# A nanobody against a LysR-family regulator: residue swaps at the interface

## The starting design and how it sits

The target is a regulatory helix-turn-helix protein of the LysR family from Gammaproteobacteria; the sequence may be only one domain of it. Proteins of this family are bacterial transcription regulators that bind DNA.

Target sequence: MQSSTFGQLNIFHAIVAAGSIIGASRLLGIASPSISQALKLLEQHIGLPLFQRSTRKMTLTEAGQRLYDDTKYLVSSLDYALEGVKALKEQPPVRCG

The binder is a nanobody, a single antibody domain that reaches its target mainly through three loops, CDR1, CDR2 and CDR3. Residues are numbered sequentially along each chain, not by an antibody scheme.

Starting design: QVQLQESGGGLVQPGGSLRLSCAASGLISRFVVMSWYRQAPGKERELVATTGYYGSNAQYADSVKGRFTISRDNAKNTVSLQMNSLKPEDTAVYYCNLEEYEPGTKTSYWGQGTQVTVSS

Predicted complex (target, then binder):
Amino acid sequence: MQSSTFGQLNIFHAIVAAGSIIGASRLLGIASPSISQALKLLEQHIGLPLFQRSTRKMTLTEAGQRLYDDTKYLVSSLDYALEGVKALKEQPPVRCG
Amino acid sequence: QVQLQESGGGLVQPGGSLRLSCAASGLISRFVVMSWYRQAPGKERELVATTGYYGSNAQYADSVKGRFTISRDNAKNTVSLQMNSLKPEDTAVYYCNLEEYEPGTKTSYWGQGTQVTVSS
């Protein structure tokens, strides 16, 4: 089952927010090598680099900026929806009386 | 403005347990790192445990590994610290810390602290 594109996009957004792979690792609780691999797979899928290769900062390319702008609210909305449903597991069943 | 509300401190006998809780409000980003720090009298504040959004790579100070568990409820923006097998050296004020990340900006917030006292 290929379910990795949402996860890869979420990781991409964390890198943008944190400005580094190490910062994204802290934000998500995911090891830095897994962060790097997810980014690599996302770039392979798109066929374009999302960050500029030659900078020390994680600076977006034109493709990276467009992807970020086009997906930022979609990814966060989907993630919040999933977390909201998971919160139902902690609620007691509805009871009459 | 982000606000942090800690709870769960108190007095407990050695070997006992406590659960600390910290609820965050006013967040503008879901990308936050939440941590617990502690400060004993006459000592500097030290990191106890830290976790990110999914919590799968939580990190602990060596002195609390195996006894303390950090956990996070993302829907409620709440972090908890389960403290088991408490020792007198765990006595401190415990502080919740939140680092909120937006592109180009990182802002750090602190709770007011909750006292934990481990004494026979």

Every structure and every binding outcome here is computed by a model that scores predicted interfaces; none is measured.

In the modelled complex, the binder covers a mostly helical surface of the target. Its F31 (CDR1) rests on a greasy patch made by the target's H13, A14, A17, L27 and L28, and its V33 lies against R26 and L27. Charge matters at the edges: binder R30 pairs with target D79, and binder E99 (CDR3) pairs with target R26. In CDR2, Y53 hydrogen-bonds to D79 and Y54 to N10. Y101, in CDR3, covers A17, A18 and L27 and hydrogen-bonds to R26.

Each candidate below changes one or two residues of the best design so far. Try to guess each result before reading the solution.

## V32A

Problem: V32 sits in CDR1 of the starting design, between two residues that touch the target, yet it only grazes L27 itself. What happens when this valine is trimmed to alanine?

Solution: Predicted affinity decreases sharply, and the starting design stays the best so far. The model cannot settle on a placement for this candidate, so there are no new contacts to trust. The small contact with L27 does not explain so large a drop. Perhaps the valine helps to hold the loop in shape, but that is only an inference.

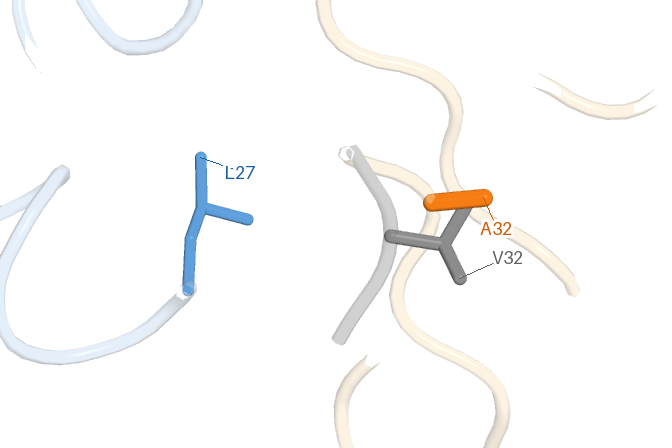
V32A beside target residue L27, with the old side chain in gray, the new one in orange and the target's residues in blue. Each close-up shows one of several predicted models, with close polar atoms joined by dashes; the discussion ignores those that don't recur across predictions.

## N57V + Y101R

Problem: N57 (CDR2) lies against the target's G29. Y101 (CDR3) covers A17, A18 and L27 and hydrogen-bonds to R26. Can valine and arginine take their places?

Solution: The predicted effect is strongly negative, and neither swap is kept. Again the model finds no reliable placement. One likely factor is charge, since R101 would put a positive group close to the target's own positive R26. The two swaps came together, though, so the blame cannot be divided.

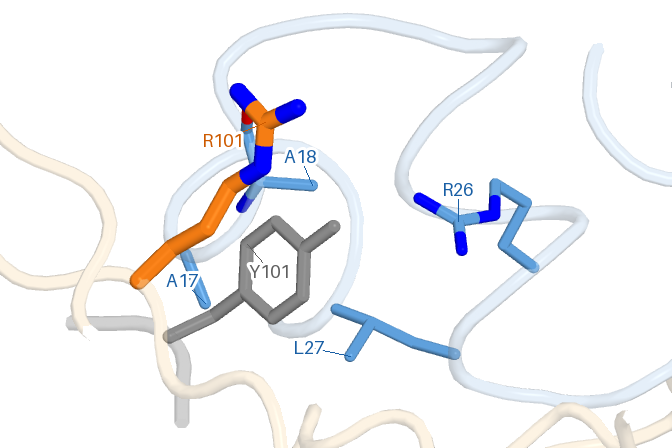
Y101R laid onto the earlier design's pose, near target residues A17, A18, R26 and L27.

## G55T + S56D

Problem: Two neighbors in CDR2 change at once. G55 has no steady contact with the target, while the side chain of S56 hydrogen-bonds to the backbone of G29. Do threonine and aspartate serve as well?

Solution: Predicted affinity decreases, clearly though not drastically, so the starting design remains the best so far. D56 loses the bond to G29, and T55 gains no contact. N57 picks up a hydrogen bond to the backbone of G29, but R30 no longer lies against D79 and Y54 loses its bond to N10. The losses probably outweigh the gain, with no way to say which swap causes them.

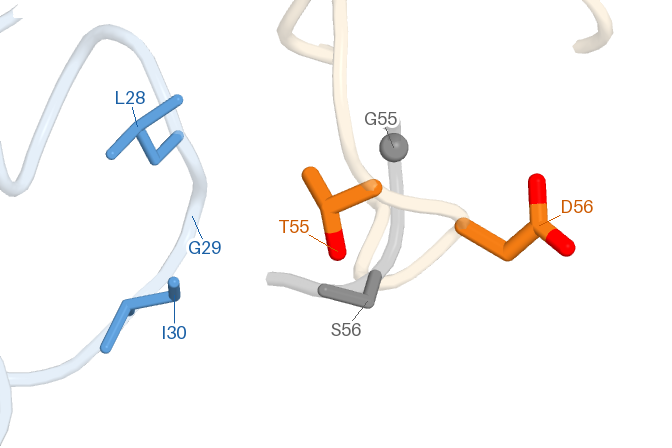
G55T and S56D near target residues L28, G29 and I30.

## N57Y + Y101K

Problem: The same two positions as before, N57 against G29 and Y101 over A17, A18, L27 and R26, now receive tyrosine and lysine. Does a different pair fare differently?

Solution: A large decrease in predicted affinity follows, and the best design so far is unchanged. The model offers no dependable pose. Lysine, like arginine, is positive and would sit near R26, so repulsion is a reasonable suspicion. N57 changed in both pairs, however, and may share the blame.

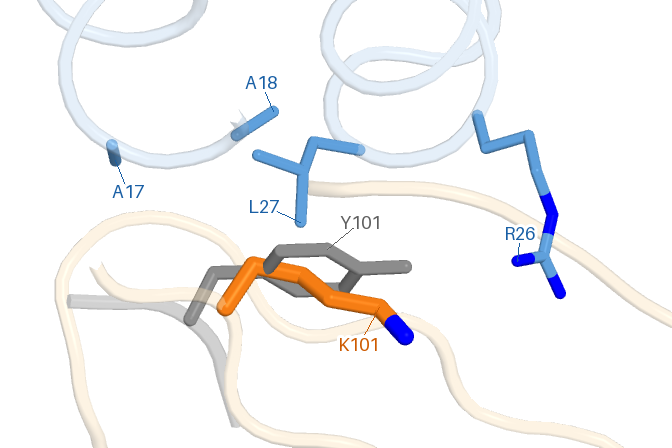
Y101K laid onto the earlier design's pose, near target residues A17, A18, R26 and L27.

## V33N + G55T

Problem: V33 (CDR1) lies against R26 and L27 of the target. G55 (CDR2) makes no steady contact. What if the valine becomes asparagine, of similar size but polar, while G55 becomes threonine?

Solution: The predicted effect is strongly negative; both swaps are dropped. N33 still touches L27 but no longer R26, and T55 again finds no contact. Elsewhere, Y54 loses its bond to N10, and both E99 and Y101 lose their links to R26. A polar side chain probably suits the greasy L27 poorly, although G55T may contribute.

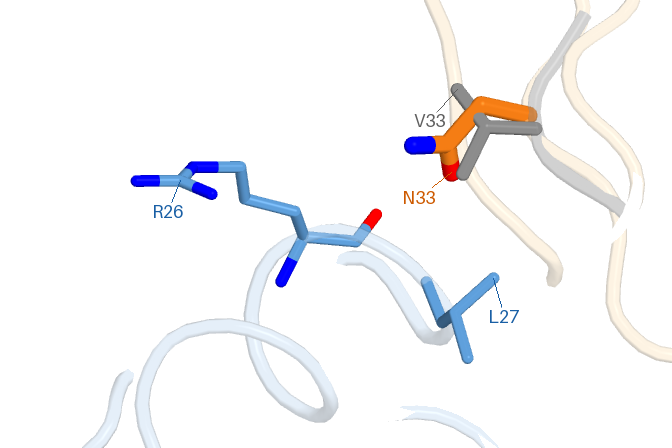
V33N near target residues R26 and L27.

## V33I + P103G

Problem: V33 is swapped again, this time for isoleucine, which is greasy and slightly larger. In CDR3, P103, which lies against the target's V16 and A17, becomes glycine. Is that a good exchange?

Solution: Predicted affinity increases, and this candidate becomes the best design so far, carrying both swaps forward. I33 keeps the contacts with R26 and L27, while G103 only skims V16 and A17. Nearby, the backbone of G104 now hydrogen-bonds to the backbones of V16 and A17, and E102 forms a salt bridge with K72. Flexible glycine may let the loop settle closer, but the pair was tested as one and neither swap can take the credit.

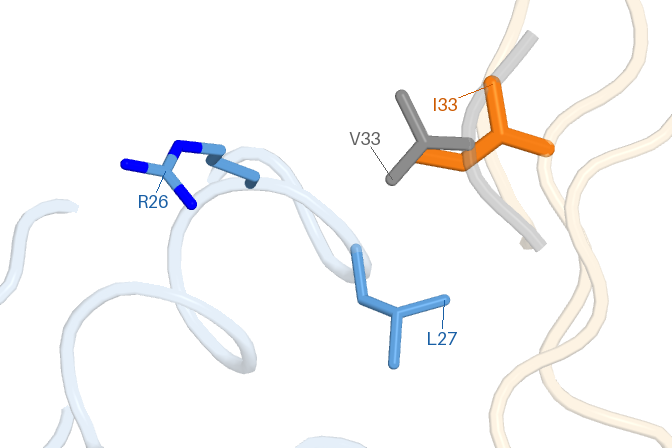
V33I near target residues R26 and L27.

## F31V + G52M

Problem: In the best design so far, F31 (CDR1) rests on H13, A14, A17 and L27. G52 (CDR2) hardly meets L27. Can a smaller greasy residue at 31 be offset by a larger one at 52?

Solution: It cannot, according to the model: predicted affinity decreases sharply, and the best design so far stands. V31 reaches only A17 and L27. M52 does gain contacts with L27, L28 and G29, and Y53 turns from D79 toward N10 and A14, while Y54 loses its bond to N10. Valine is probably too small to fill the space phenylalanine occupied, though M52 could also do harm.

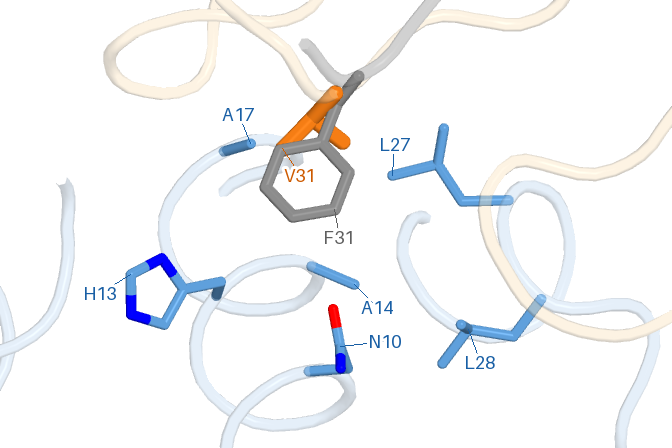
F31V near target residues N10, H13, A14, A17, L27 and L28.

## Y53I + Y54L

Problem: Two CDR2 tyrosines become greasy, ring-free residues. Y53 hydrogen-bonds to D79 and, through its backbone, to the backbone of L27. Y54 hydrogen-bonds to N10 and lies against L28. How much do the tyrosines matter?

Solution: The predicted effect is negative, and large, so both tyrosines stay. I53 keeps the backbone bond to L27 and touches L28, but the contact with D79 is gone. L54 still meets L28 without any bond to N10. Leucine's side chain cannot hydrogen-bond, which may be part of the cost; the pair does not show which tyrosine counts more.

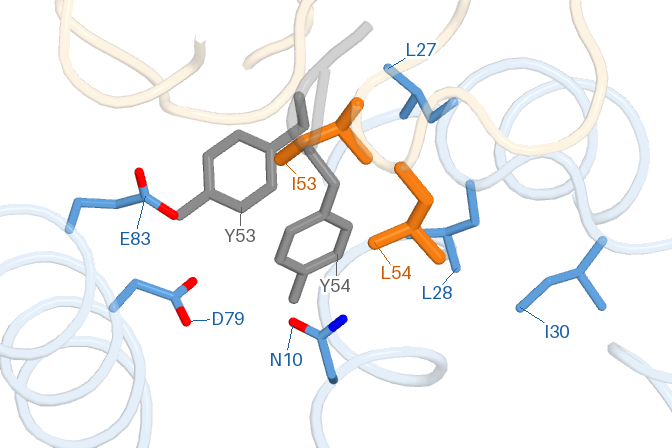
Y53I and Y54L near target residues N10, L27, L28, I30, D79 and E83.

## Y101W + G103H

Problem: Y101 covers A17, A18 and L27, and G103 just brushes V16 and A17. Would two bulkier ring-bearing residues, tryptophan and histidine, cover more?

Solution: Predicted affinity decreases plainly, and the best design so far is kept. W101 loses A17 and holds on to A18 and L27. H103 gains a backbone bond to the backbone of A17 and a contact with Y68, F31 now touches L28, and N57 bonds to the backbone of R26. These gains do not explain the drop. The extra bulk may fit poorly here, but that is a guess.

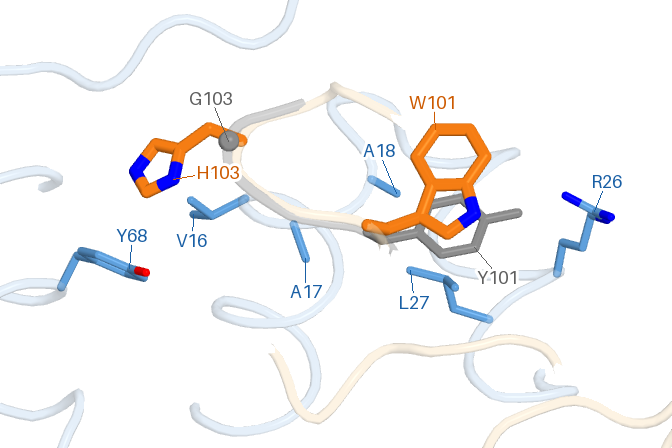
Y101W and G103H near target residues V16, A17, A18, R26, L27 and Y68.

## Y53L + S108D

Problem: Y53 is tried again, now as leucine and with Y54 left alone. It starts with its bond to D79 and its backbone bond to L27. S108, in CDR3, has no steady contact with the target and becomes aspartate. What does the model make of this pair?

Solution: The predicted effect is positive, so both swaps are carried forward in the new best design so far. L53 keeps only the backbone bond to L27, D108 touches nothing steadily, and Y54 now lies against D79. The contacts leave the gain largely unexplained. They do suggest that Y53's own contact with D79 is dispensable in this setting.

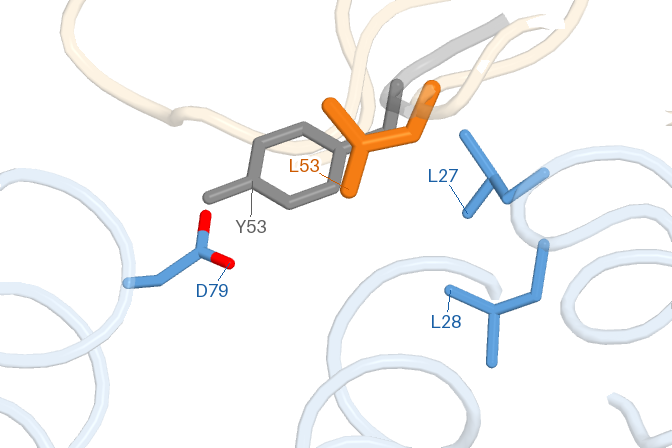
Y53L near target residues L27, L28 and D79.

## I33E + E99D

Problem: Two residues near the target's R26 change. I33 lies against R26 and L27, and E99 forms a salt bridge with R26. Can the negative charge move from position 99 to position 33, with a shorter aspartate left behind?

Solution: Predicted affinity decreases, a plain loss, and the best design so far remains. E33 does form a salt bridge with R26 and still touches L27, but D99 has no steady contact. A charged side chain against greasy L27 is probably a poor trade, although the shortened residue at 99 may be just as much to blame.

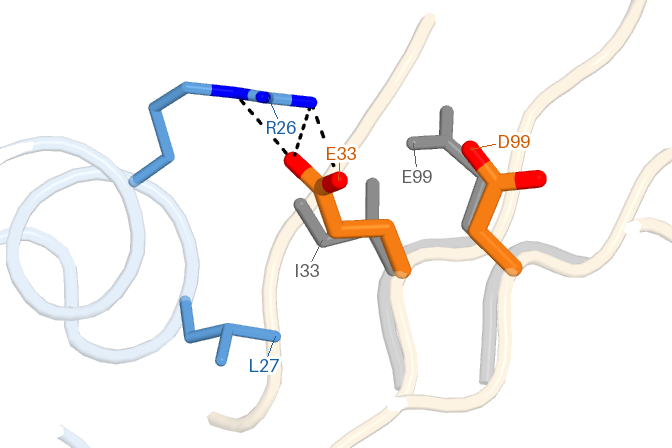
I33E and E99D near target residues R26 and L27.

## L53R

Problem: L53 now holds the target only through its backbone bond to L27. The negative D79 lies nearby. What does a long, positive arginine do here, with nothing else changed?

Solution: Predicted affinity increases, and L53R joins the best design so far. R53 keeps the backbone bond and adds a salt bridge with D79, while S56 regains its bond to the backbone of G29. Opposite charges attract, which is the likely reason, and because this swap was made alone, the predicted gain belongs to it.

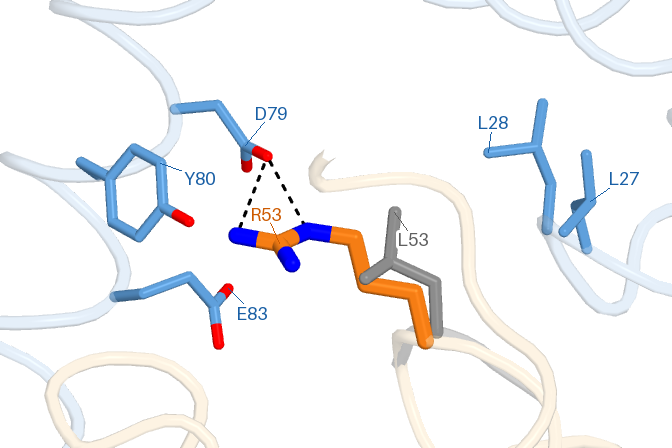
L53R near target residues L27, L28, D79, Y80 and E83.

## R53T + G104N

Problem: R53 pairs with D79. G104 (CDR3) holds V16 and A17 by backbone-to-backbone bonds. What if threonine replaces the arginine and asparagine the glycine?

Solution: The predicted effect is strongly negative, and neither swap is kept. T53's side chain bonds to the backbone of L27, but the salt bridge is gone. N104 keeps the backbone bonds and touches G19. R30 loses Y80, Y54 loses E83, and S56 loses G29. Short, uncharged threonine cannot replace the charge pair, a probable part of the cost; N104's share is unknown.

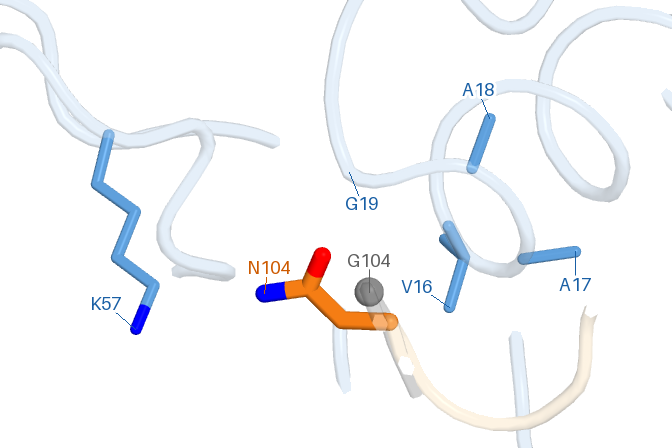
G104N near target residues V16, A17, A18, G19 and K57.

## E99W

Problem: E99 forms a salt bridge with R26. Can a large aromatic residue do its job, with no other change?

Solution: A sharp decrease in predicted affinity says no, and E99 stays. W99 finds no steady contact, the whole pose shifts, and N57 and Y101 lose their hydrogen bonds to R26. Tryptophan has no charge to offer R26, which is the likely root of the loss.

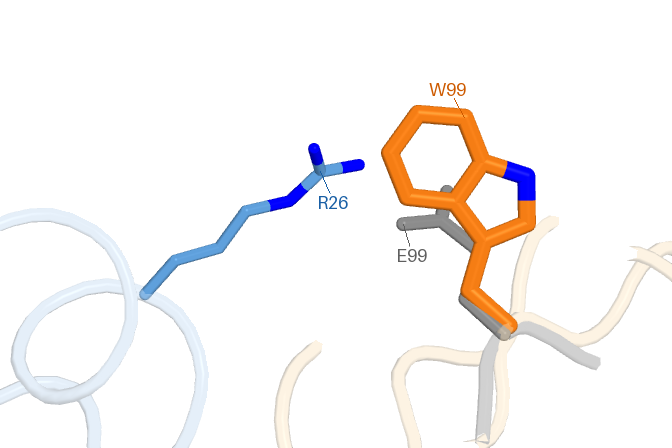
E99W near target residue R26.

## F31I

Problem: F31 touches H13, A14, A17, L27 and L28. Isoleucine is greasy too, but it has no ring. Is greasiness enough?

Solution: Predicted affinity decreases sharply with this single swap, and the phenylalanine is retained. The model finds no placement it trusts, so the new contacts cannot be read. The likely inference is that the patch needs the size and flat ring of phenylalanine, not just a greasy side chain.

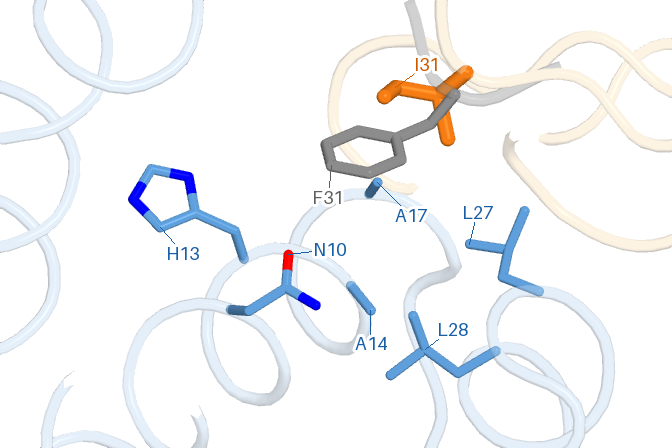
F31I near target residues N10, H13, A14, A17, L27 and L28.

## F31H + G52W

Problem: Histidine has a ring, though a smaller and more polar one. It replaces F31 on its five-residue patch, while G52, which only skims R26 and L27, becomes tryptophan. Does a ring of any kind suffice?

Solution: The predicted effect is negative and large; the best design so far is unchanged. H31 keeps H13, A17 and L27 but loses A14 and L28. W52 bonds to the backbone of R26 and touches L28 and G29, yet R30 loses D79 and Y80, and R53 loses its backbone bond to L27. Histidine is probably too small and polar for this patch, though W52 may also disturb the fit.

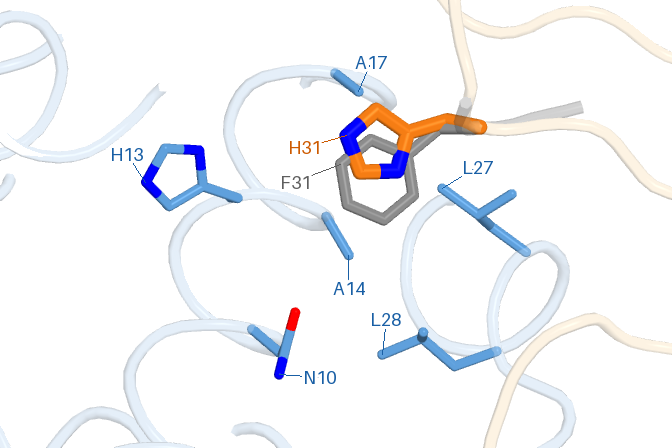
F31H near target residues N10, H13, A14, A17, L27 and L28.

## E102D + T105Q

Problem: E102 (CDR3) forms a salt bridge with K72, and T105 only grazes A17. What follows when the glutamate is shortened to aspartate and the threonine becomes glutamine?

Solution: Predicted affinity is essentially unchanged, so the best design so far stays as it is. D102 only skims A17 and K72, and Q105 touches A17 no more than threonine did. Aspartate is probably too short to keep the salt bridge, whose loss seems to cost little, unless T105Q hides a small effect.

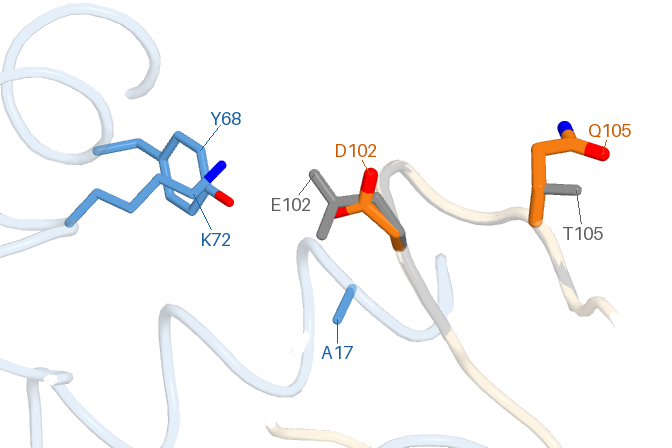
E102D and T105Q near target residues A17, Y68 and K72.

## The best design overall

The best design overall is the one reached with L53R. It differs from the start by V33I, Y53R, P103G and S108D, and its predicted affinity is far higher than the starting design's. The model is confident of its pose, but whether it really binds is unknown.

Final design: QVQLQESGGGLVQPGGSLRLSCAASGLISRFVIMSWYRQAPGKERELVATTGRYGSNAQYADSVKGRFTISRDNAKNTVSLQMNSLKPEDTAVYYCNLEEYEGGTKTDYWGQGTQVTVSS

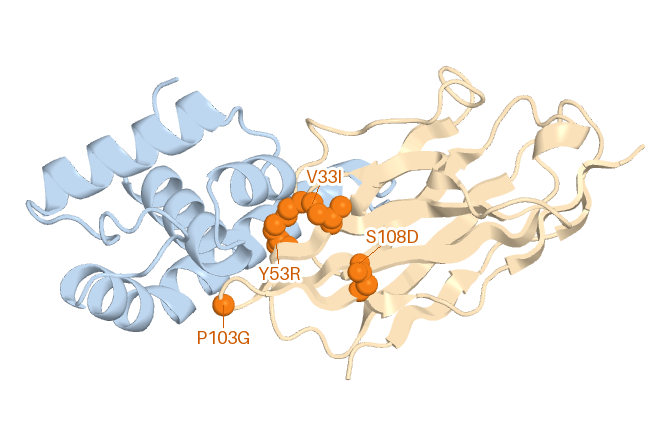
The whole final complex, with the target in pale blue, the binder in pale orange and the side chains that differ from the start as orange spheres.

## What this target wants from a binder

The predictions favor a large, greasy aromatic residue at the center. F31 fills the patch formed by H13, A14, A17, L27 and L28, and valine, isoleucine and histidine all fall far short there. Isoleucine did so alone; the other two came with changes at G52, so bulk at 52 remains doubtful rather than excluded. Beside F31, position 33 favors a greasy branched residue against L27. Isoleucine appears in a winning pair, while asparagine and glutamate appear in losing ones.

Around this center, the predictions favor matched charges. R53 facing D79 is the clearest case, because that swap was tested alone. E99 facing R26 is similar: tryptophan alone is strongly unfavorable, and aspartate also loses, though together with I33E. Not every salt bridge matters equally, since the one between E102 and K72 seems expendable.

Y101 is best left as tyrosine. Arginine, lysine and tryptophan all lose there, always with a partner swap, and the positive pair would sit close to R26. Y54 also looks worth keeping for its bond to N10, though it was changed only alongside Y53. Glycine at 103 appears in a winning pair and may help G104's backbone reach V16 and A17.

The predictions advise against positive charge near R26, polar or charged side chains against L27, and small replacements for F31. They also caution against judging a residue by its contacts alone: V32 hardly meets the target, yet trimming it is predicted to be very costly.